User: The target is a bacterial RNA methyltransferase, possibly just one domain of it, and the binder is a nanobody.

Target sequence: MAYNEFLTDRVSQFFLEKNVSFKIEKMMGGLCFMVDGKMCVGIVRDEIMARIDPDIYTASLLKPGCKEMNFTGRPIKGFVFLTDEATDLDVHLHYWLQLALDFNPKAKASKKRKKR

Starting nanobody: EVQLLESGGGEVQPGGSLRLSCAASGFTFSDYVMSWYRQAPGKQREWVSTILLFRNAFYAESVKGRFTISRDNAKNTLYLQMSSLRAEDTAVYYCATSTDEYGNPRNPDSIKYWGQGTLVTVKP

Structure prediction before any mutation:
Amino acid sequence: MAYNEFLTDRVSQFFLEKNVSFKIEKMMGGLCFMVDGKMCVGIVRDEIMARIDPDIYTASLLKPGCKEMNFTGRPIKGFVFLTDEATDLDVHLHYWLQLALDFNPKAKASKKRKKR
Amino acid sequence: EVQLLESGGGEVQPGGSLRLSCAASGFTFSDYVMSWYRQAPGKQREWVSTILLFRNAFYAESVKGRFTISRDNAKNTLYLQMSSLRAEDTAVYYCATSTDEYGNPRNPDSIKYWGQGTLVTVKP
């Protein structure tokens, strides 16, 4: 199972109640919630991948359940994984989802060239 | 090629019950959020209920506690169980989805596919 079904519906509910226009895309390894053509959050197994403002990234890593997202040992600034410690209560889940939603207008579209 | 076909409408006394069905084809039903809308004579289409991919459900305040949305992904069928029906529930009921576009299911402008509708009449 590539993604948690209850977590998927919890994230969907947040976007629905916030009147966000979104699209869910199936990806190898999970789901992505796309907002305005850009990844906002994703779900991989029992964790959320969130794209947050790089300016708050280092401070965010100090919060419970927030950890670096890295591939091949290299973190990607602004991208975090959120464990169940960060997401099991709605007040905590909504905090992170709101940070991702707030950053989304500043995010670069995925079809553009990526930074290094 | 997307088709949504509603059934189960009819006449009912106040306080009665009806179960609406929507047979879906032409897309992978289990991948999409599904909604019911209704339109009373002389009014705009109004959101009634939405069911998410994994059965979380949301309701308009006017129907909460009386209507239950459900889905059977094996049968590609959406349901609306209506109980404690009232005169103001009289409307044409529509099955709705936006299979591959950005949207929010509570906004009728984001709905790309509508069924033909099934009439529910609650007699005075």

Where does the nanobody sit?

Model: On a target helix that includes Asp9, Gln13 and Leu16, and on the loop and strand that follow, from Asn19 to Lys26. The nanobody's CDR2 covers the helix, CDR3 meets the loop, and Asp31 in CDR1 forms a salt bridge with target Lys26. Numbering runs sequentially along each chain and follows no antibody scheme. All structures and binding effects here are computed predictions, with none measured in a laboratory.

User: The first trial puts valine in place of Leu52, a CDR2 residue resting on target Asp9 and Ser12. Would you keep the variant or drop it?

Model: Either way; predicted binding hardly shifts. Valine touches the same target residues, so the shorter hydrophobic side chain seems sufficient. The starting sequence remains the working design, the best so far and the basis for the next swap.

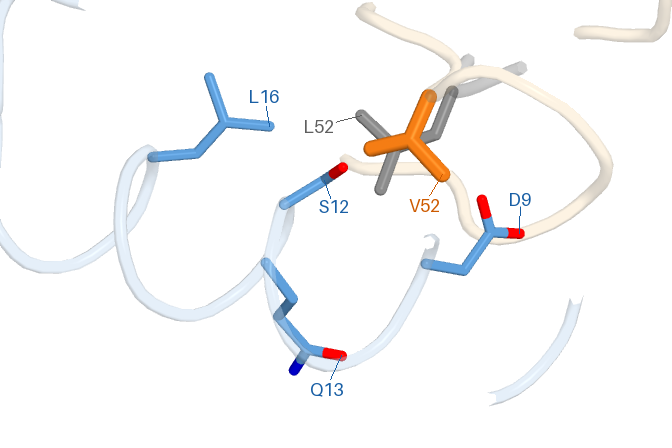
Valine in place of Leu52, with the old side chain gray, the new one orange, and target Asp9, Ser12, Gln13 and Leu16 blue. Dashes in these pictures mark polar contacts in a single prediction; the text goes by what most predictions agree on, which may be fewer bonds.

User: Asn56 in CDR2 lies against target Asp9 and hydrogen-bonds to it through its backbone. Does arginine in place of Asn56 improve binding?

Model: Yes, in the predictions. Arginine keeps those contacts and also reaches target Gln13, packing against it and forming a hydrogen bond. Its length and its positive charge near the acidic Asp9 probably both help. The pose shifts too, and binder Tyr102 leaves target Lys23, Met34 and Val35. Arg56 joins the working design.

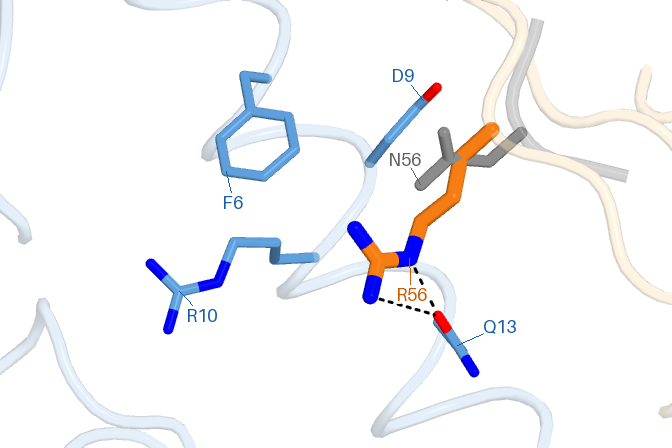
Arginine in place of Asn56, with target Phe6, Asp9, Arg10 and Gln13.

User: Asp100 in CDR3 only grazes target Phe22 and Lys23. How does serine in place of Asp100 change affinity?

Model: It is predicted to lower it sharply, and the variant has no reliable placement on the target. Such faint contacts don't explain the loss, though the aspartate may help shape CDR3. Asp100 stays.

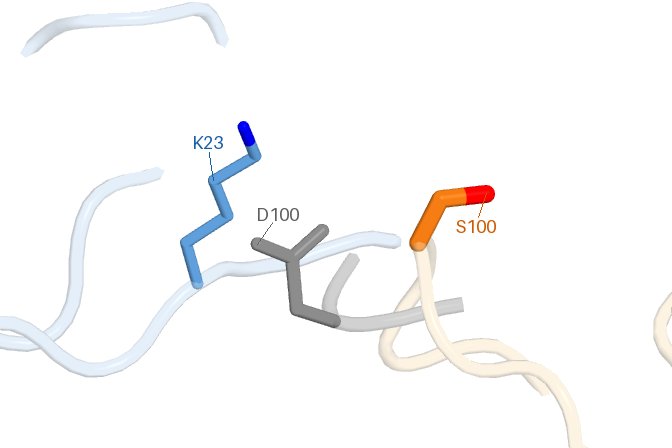
Serine in place of Asp100, laid onto the earlier design's pose, with target Lys23.

User: Next come methionine in place of Phe58 and valine in place of Tyr102. In the current pose, Phe58 in CDR2 has no consistent target contact, while Tyr102 in CDR3 touches target Phe22 and Ile24 and pairs backbones with Phe22. Tell me what these swaps do to affinity.

Model: They raise predicted affinity. Met58 settles on target Gln13 and Leu16, while Val102 touches target Leu16 and Phe22 and keeps the backbone hydrogen bond. Better hydrophobic cover around Leu16 is a plausible reason, but neither swap can be credited alone. Both enter the working design.

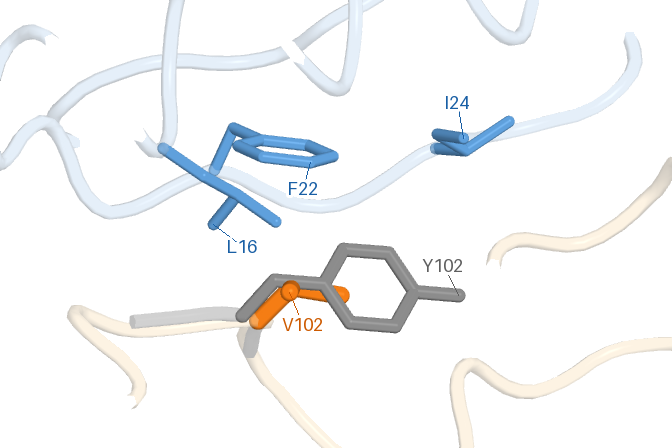
Valine in place of Tyr102, with target Leu16, Phe22 and Ile24.

User: Now take serine in place of Arg56 and aspartate in place of Asn104. Arg56 engages target Asp9 and Gln13, and Asn104 in CDR3 hydrogen-bonds to target Asn19. How would you describe the impact on binding?

Model: Strongly negative, by prediction. Ser56 hydrogen-bonds to target Asp9 but misses Gln13, and Asp104 scarcely meets target Asn19. Either loss could be responsible, and neither swap is kept.

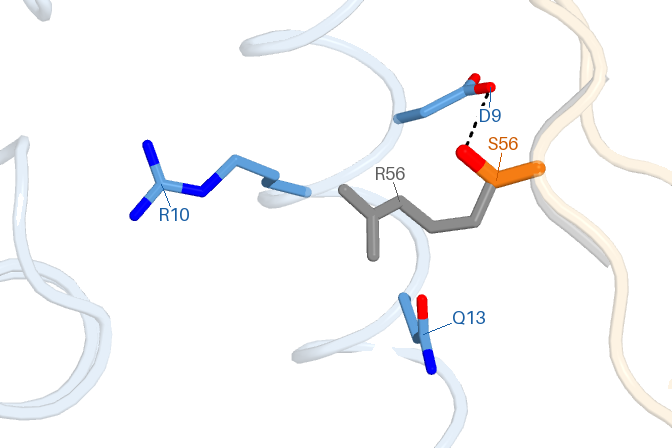
Serine in place of Arg56, with target Asp9, Arg10 and Gln13.

User: Phe54 in CDR2 nestles against target Tyr3, Glu5, Thr8 and Asp9, with its backbone hydrogen-bonded to Asp9. Is histidine in place of Phe54 affinity-enhancing, affinity-reducing or affinity-neutral?

Model: Affinity-reducing, by a large computed margin. Histidine loses target Tyr3 while keeping the other contacts. Its smaller, more polar ring probably covers this patch less well, and Phe54 stays.

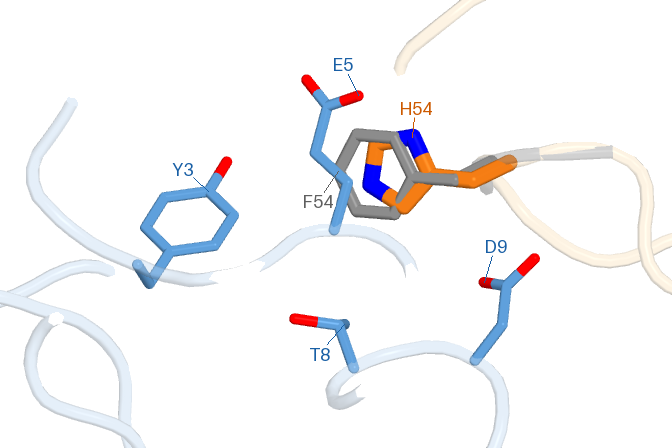
Histidine in place of Phe54, with target Tyr3, Glu5, Thr8 and Asp9.

User: On that same patch, would you keep or drop lysine in place of Phe54?

Model: Drop it; predicted binding suffers badly. No trustworthy pose emerges, so there are no new contacts to read. Despite the nearby target acids, a flexible positive side chain seems a poor substitute for the ring.

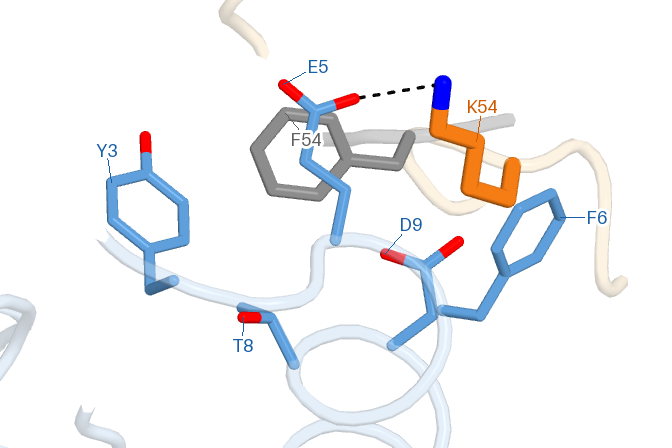
Lysine in place of Phe54, with target Tyr3, Glu5, Phe6, Thr8 and Asp9.

User: Does methionine in place of Phe54, again facing the start of the target helix, improve binding?

Model: No, it makes modelled binding much worse. Methionine retains target Glu5 and Asp9 and picks up Phe6, but loses Tyr3 and Thr8. Hydrophobicity alone appears insufficient without the broad, flat ring, so the working design is unchanged.

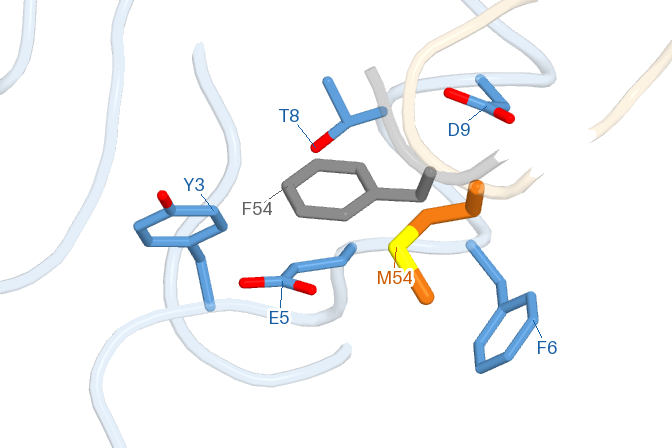
Methionine in place of Phe54, with target Tyr3, Glu5, Phe6, Thr8 and Asp9.

User: In CDR3, Val102 touches target Leu16 and Phe22, and Asn104 bonds to target Asn19. How does affinity change with tryptophan in place of Val102 and leucine in place of Asn104?

Model: It is expected to fall steeply. Trp102 holds target Phe22 but trades Leu16 for Lys23, and Leu104 lies along target Asn19, Val20 and Ser21. Binder Asp31 also loses its salt bridge to target Lys26. The added bulk may unseat the nanobody, though this trial alone can't separate the swaps. The pair is set aside.

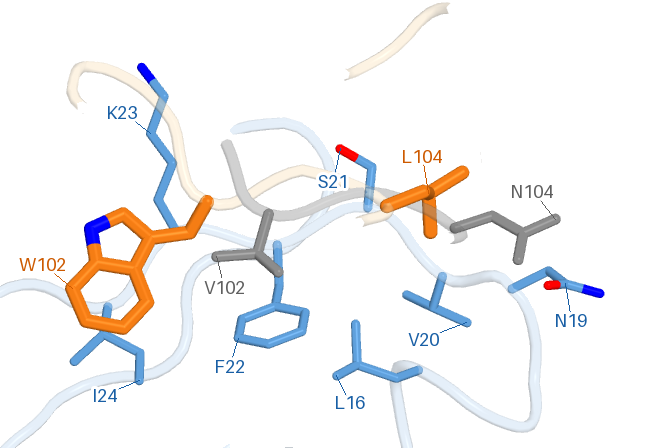
Tryptophan in place of Val102 and leucine in place of Asn104, with target Leu16 and Asn19 through Ile24.

User: Leu53 in CDR2 hydrogen-bonds to target Asp9 through its backbone. Tell me what isoleucine in place of Leu53 does to affinity.

Model: It lowers computed affinity. Isoleucine only brushes target Asp9 and Ile24, and the hydrogen bond is gone. Branching next to the backbone may disturb the loop's fit. Leu53 remains.

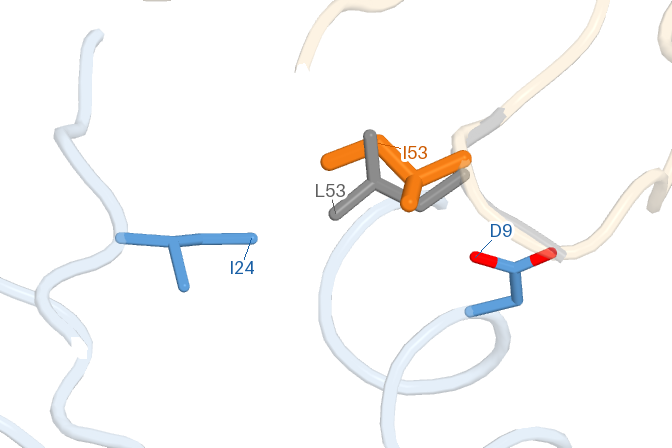
Isoleucine in place of Leu53, with target Asp9 and Ile24.

User: How would you describe the impact of arginine in place of Leu53, at that same backbone contact?

Model: Very negative for predicted binding, so it isn't kept. Arginine leans on target Ile24 and gives up the bond to Asp9, while binder Met58 and Val102 both lose target Leu16. Both replacements forfeit the Asp9 bond, suggesting that leucine helps position this backbone.

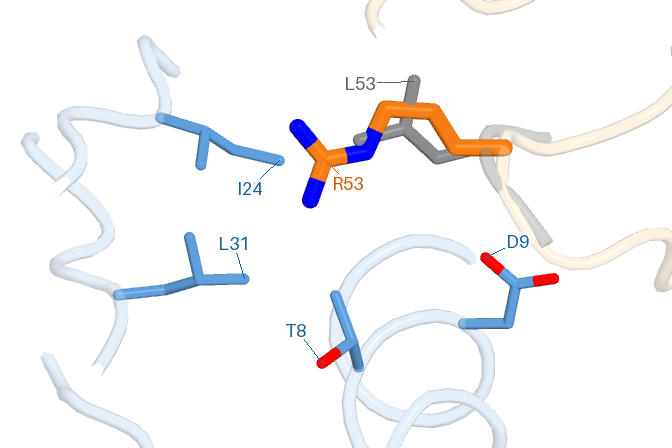
Arginine in place of Leu53, with target Thr8, Asp9, Ile24 and Leu31.

User: Binder Arg56 contacts target Asp9 and Gln13. How would you categorise aspartate in place of Arg56?

Model: As heavily affinity-reducing in the predictions. The backbone bond survives, but the contact with target Gln13 disappears and a negative charge now sits close to target Asp9. Repulsion and shorter reach probably combine. Arg56 stays.

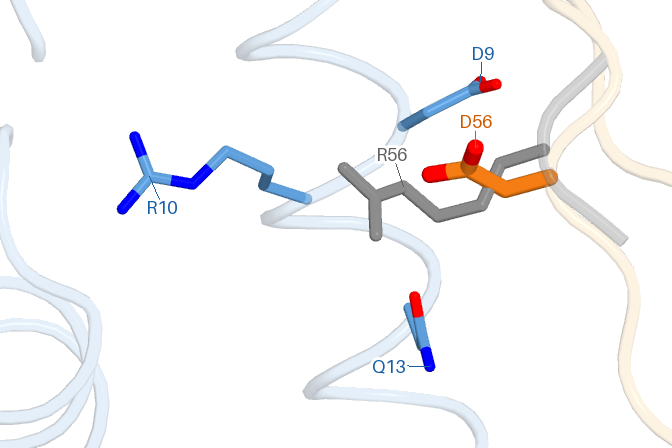
Aspartate in place of Arg56, with target Asp9, Arg10 and Gln13.

User: Its CDR2 neighbour Arg55 meets target Asp9 through a backbone hydrogen bond. Would you keep or drop isoleucine in place of Arg55?

Model: Either way; modelled binding is about the same. Isoleucine preserves the bond and touches target Phe6, while binder Met58 loses target Leu16. The backbone seems to matter more than the charge here. The working design retains Arg55.

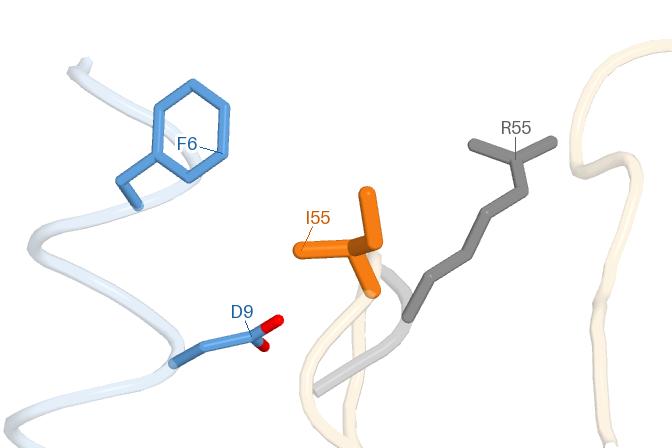
Isoleucine in place of Arg55, with target Phe6 and Asp9.

User: Gly103 in CDR3 makes only glancing contact with target Leu16 and Ser21. Does phenylalanine in place of Gly103 improve binding?

Model: No, it is predicted to make binding worse. The ring finds no firm contact, and binder Val102 loses both target Leu16 and its backbone bond to target Phe22. Glycine probably permits a loop shape that the bulky residue disrupts, and it stays.

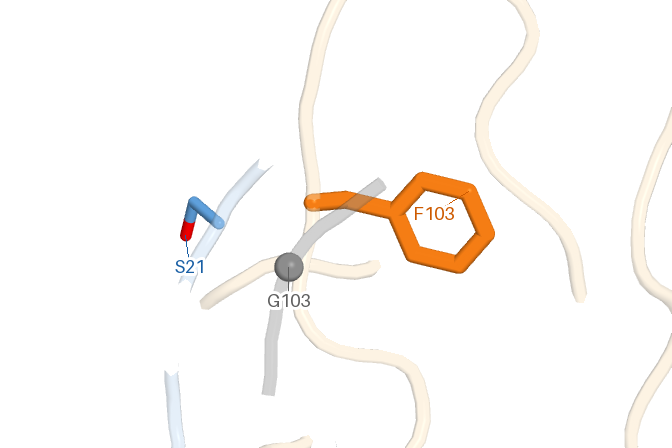
Phenylalanine in place of Gly103, with target Ser21.

User: Binder Phe54 covers target Tyr3, Glu5, Thr8 and Asp9, and binder Arg56 spans target Asp9 and Gln13. How does affinity change with histidine in place of Phe54 and asparagine in place of Arg56?

Model: Predicted affinity drops a long way. Both backbones still bond to target Asp9, but His54 exchanges target Tyr3 and Thr8 for Phe6, and Asn56 falls short of target Gln13. Each residue also fares worse in a single-swap comparison, so both probably contribute. Neither is carried forward.

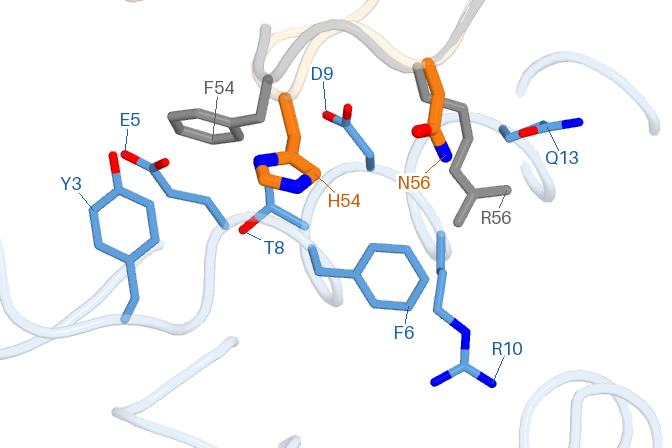
Histidine in place of Phe54 and asparagine in place of Arg56, with target residues including Tyr3, Thr8, Asp9 and Gln13.

User: Tell me what isoleucine in place of Phe54 and threonine in place of Arg55 do to affinity. Both old backbones bond to target Asp9, and the ring covers the patch by target Tyr3.

Model: They lower it greatly, as modelled. The backbone bonds persist, but Ile54 loses target Tyr3 and Thr8 while gaining Phe6. That resembles the other losses of the phenyl ring, although threonine's share is unknown. The pair is dropped.

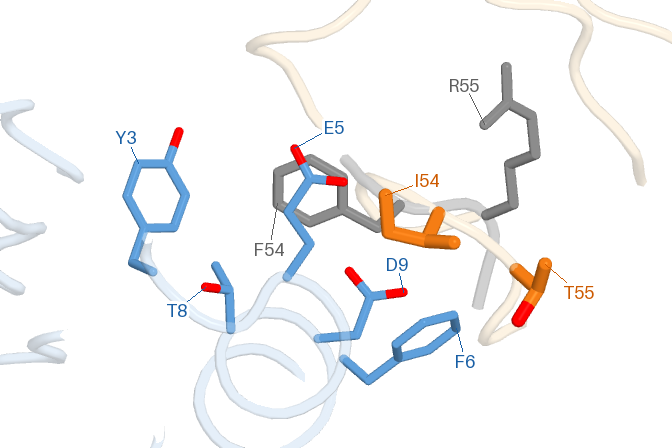
Isoleucine in place of Phe54 and threonine in place of Arg55, with target Tyr3, Glu5, Phe6, Thr8 and Asp9.

User: Binder Asn104 touches and hydrogen-bonds to target Asn19. How would you describe the impact of leucine in place of Asn104 by itself?

Model: Positive for predicted binding. Leucine gives up that bond but lies along target Asn19, Val20 and Ser21, while binder Glu101 and the Val102 backbone gain hydrogen bonds to Ser21. Broader packing probably seats CDR3 better. This also points to tryptophan, alone or in combination, as the trouble in the earlier pairing with this leucine. Leu104 joins the working design.

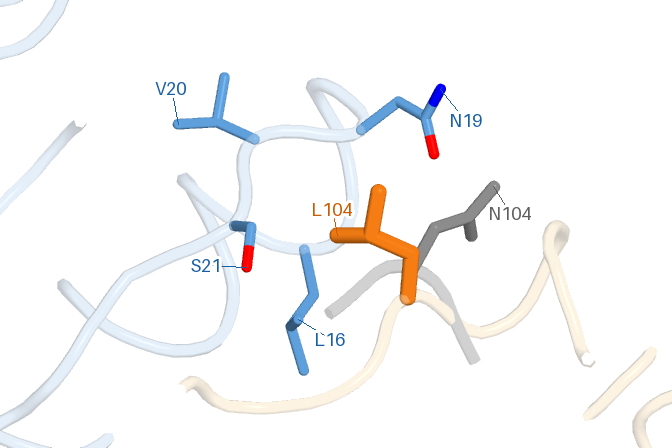
Leucine in place of Asn104, with target Leu16, Asn19, Val20 and Ser21.

User: Arg106 in CDR3 just skims target Asn19. Categorise phenylalanine in place of Arg106: enhancing, reducing or neutral?

Model: Reducing, with a large predicted loss of affinity. The ring reaches target Leu16, but binder Val102 loses its backbone bond to target Ser21. The new contact may come at the cost of CDR3's seating. Arg106 stays.

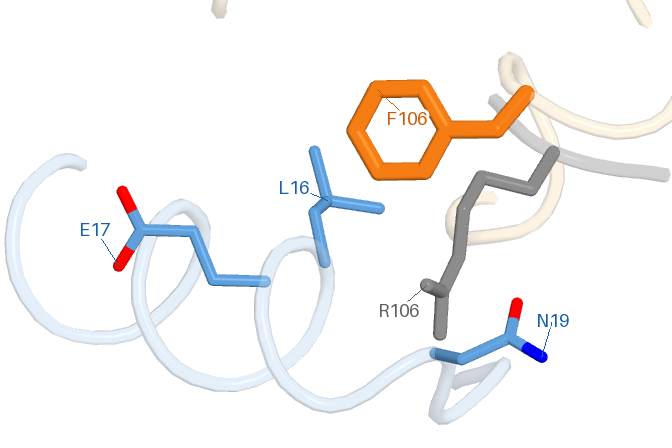
Phenylalanine in place of Arg106, with target Leu16, Glu17 and Asn19.

User: Binder Pro105 rests on target Leu16, and binder Arg106 lightly meets target Asn19. Would you keep or drop glutamate in place of Pro105 together with lysine in place of Arg106?

Model: Drop them; computed binding suffers severely. Glu105 makes no lasting contact, Lys106 hardly reaches target Leu16, and binder Glu101 and Val102 lose their bonds to target Ser21. Losing proline's rigidity and packing could explain it, but the lysine may matter too.

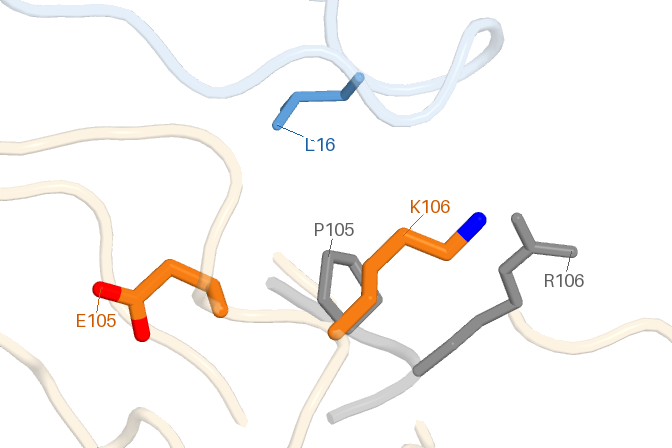
Glutamate in place of Pro105 and lysine in place of Arg106, with the old binder laid onto the new pose beside target Leu16.

User: Which design comes out best overall?

Model: The working design carrying Arg56, Met58, Val102 and Leu104. It is predicted to bind far better than the start, with a confidently modelled interface.

Final sequence: EVQLLESGGGEVQPGGSLRLSCAASGFTFSDYVMSWYRQAPGKQREWVSTILLFRRAMYAESVKGRFTISRDNAKNTLYLQMSSLRAEDTAVYYCATSTDEVGLPRNPDSIKYWGQGTLVTVKP

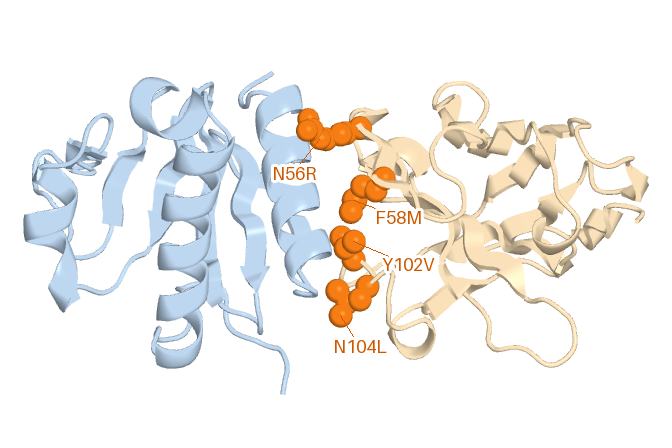
The whole final complex, with the target pale blue, the binder pale orange and the side chains that differ from the start as orange spheres.

User: So what does this target want from a binder?

Model: The predictions favor a CDR2 whose backbone, from position 53 to 56, hydrogen-bonds to target Asp9. Within that stretch they favor leucine at 53, a phenyl ring at 54 reaching target Tyr3 and Thr8, and a long, positive side chain at 56 reaching target Gln13. Binder positions 52 and 55 look more forgiving, accepting valine and isoleucine respectively.

Further along, they favor moderately sized hydrophobic side chains: binder Met58, Val102 and Pro105 around target Leu16, and binder Leu104 along target Asn19 to Ser21. Hydrogen bonds to target Ser21 and the Phe22 backbone appear to seat CDR3, while binder Asp31 pairs with target Lys26.

They argue against replacing the binder's ring at 54, putting an acid at 56, or adding large aromatics at 103, 106 and probably 102. Binder Asp100, Gly103 and Arg106 hardly touch the target, yet the swap tried alone at each lowers predicted binding, so sparse contact doesn't mean a position is free to change.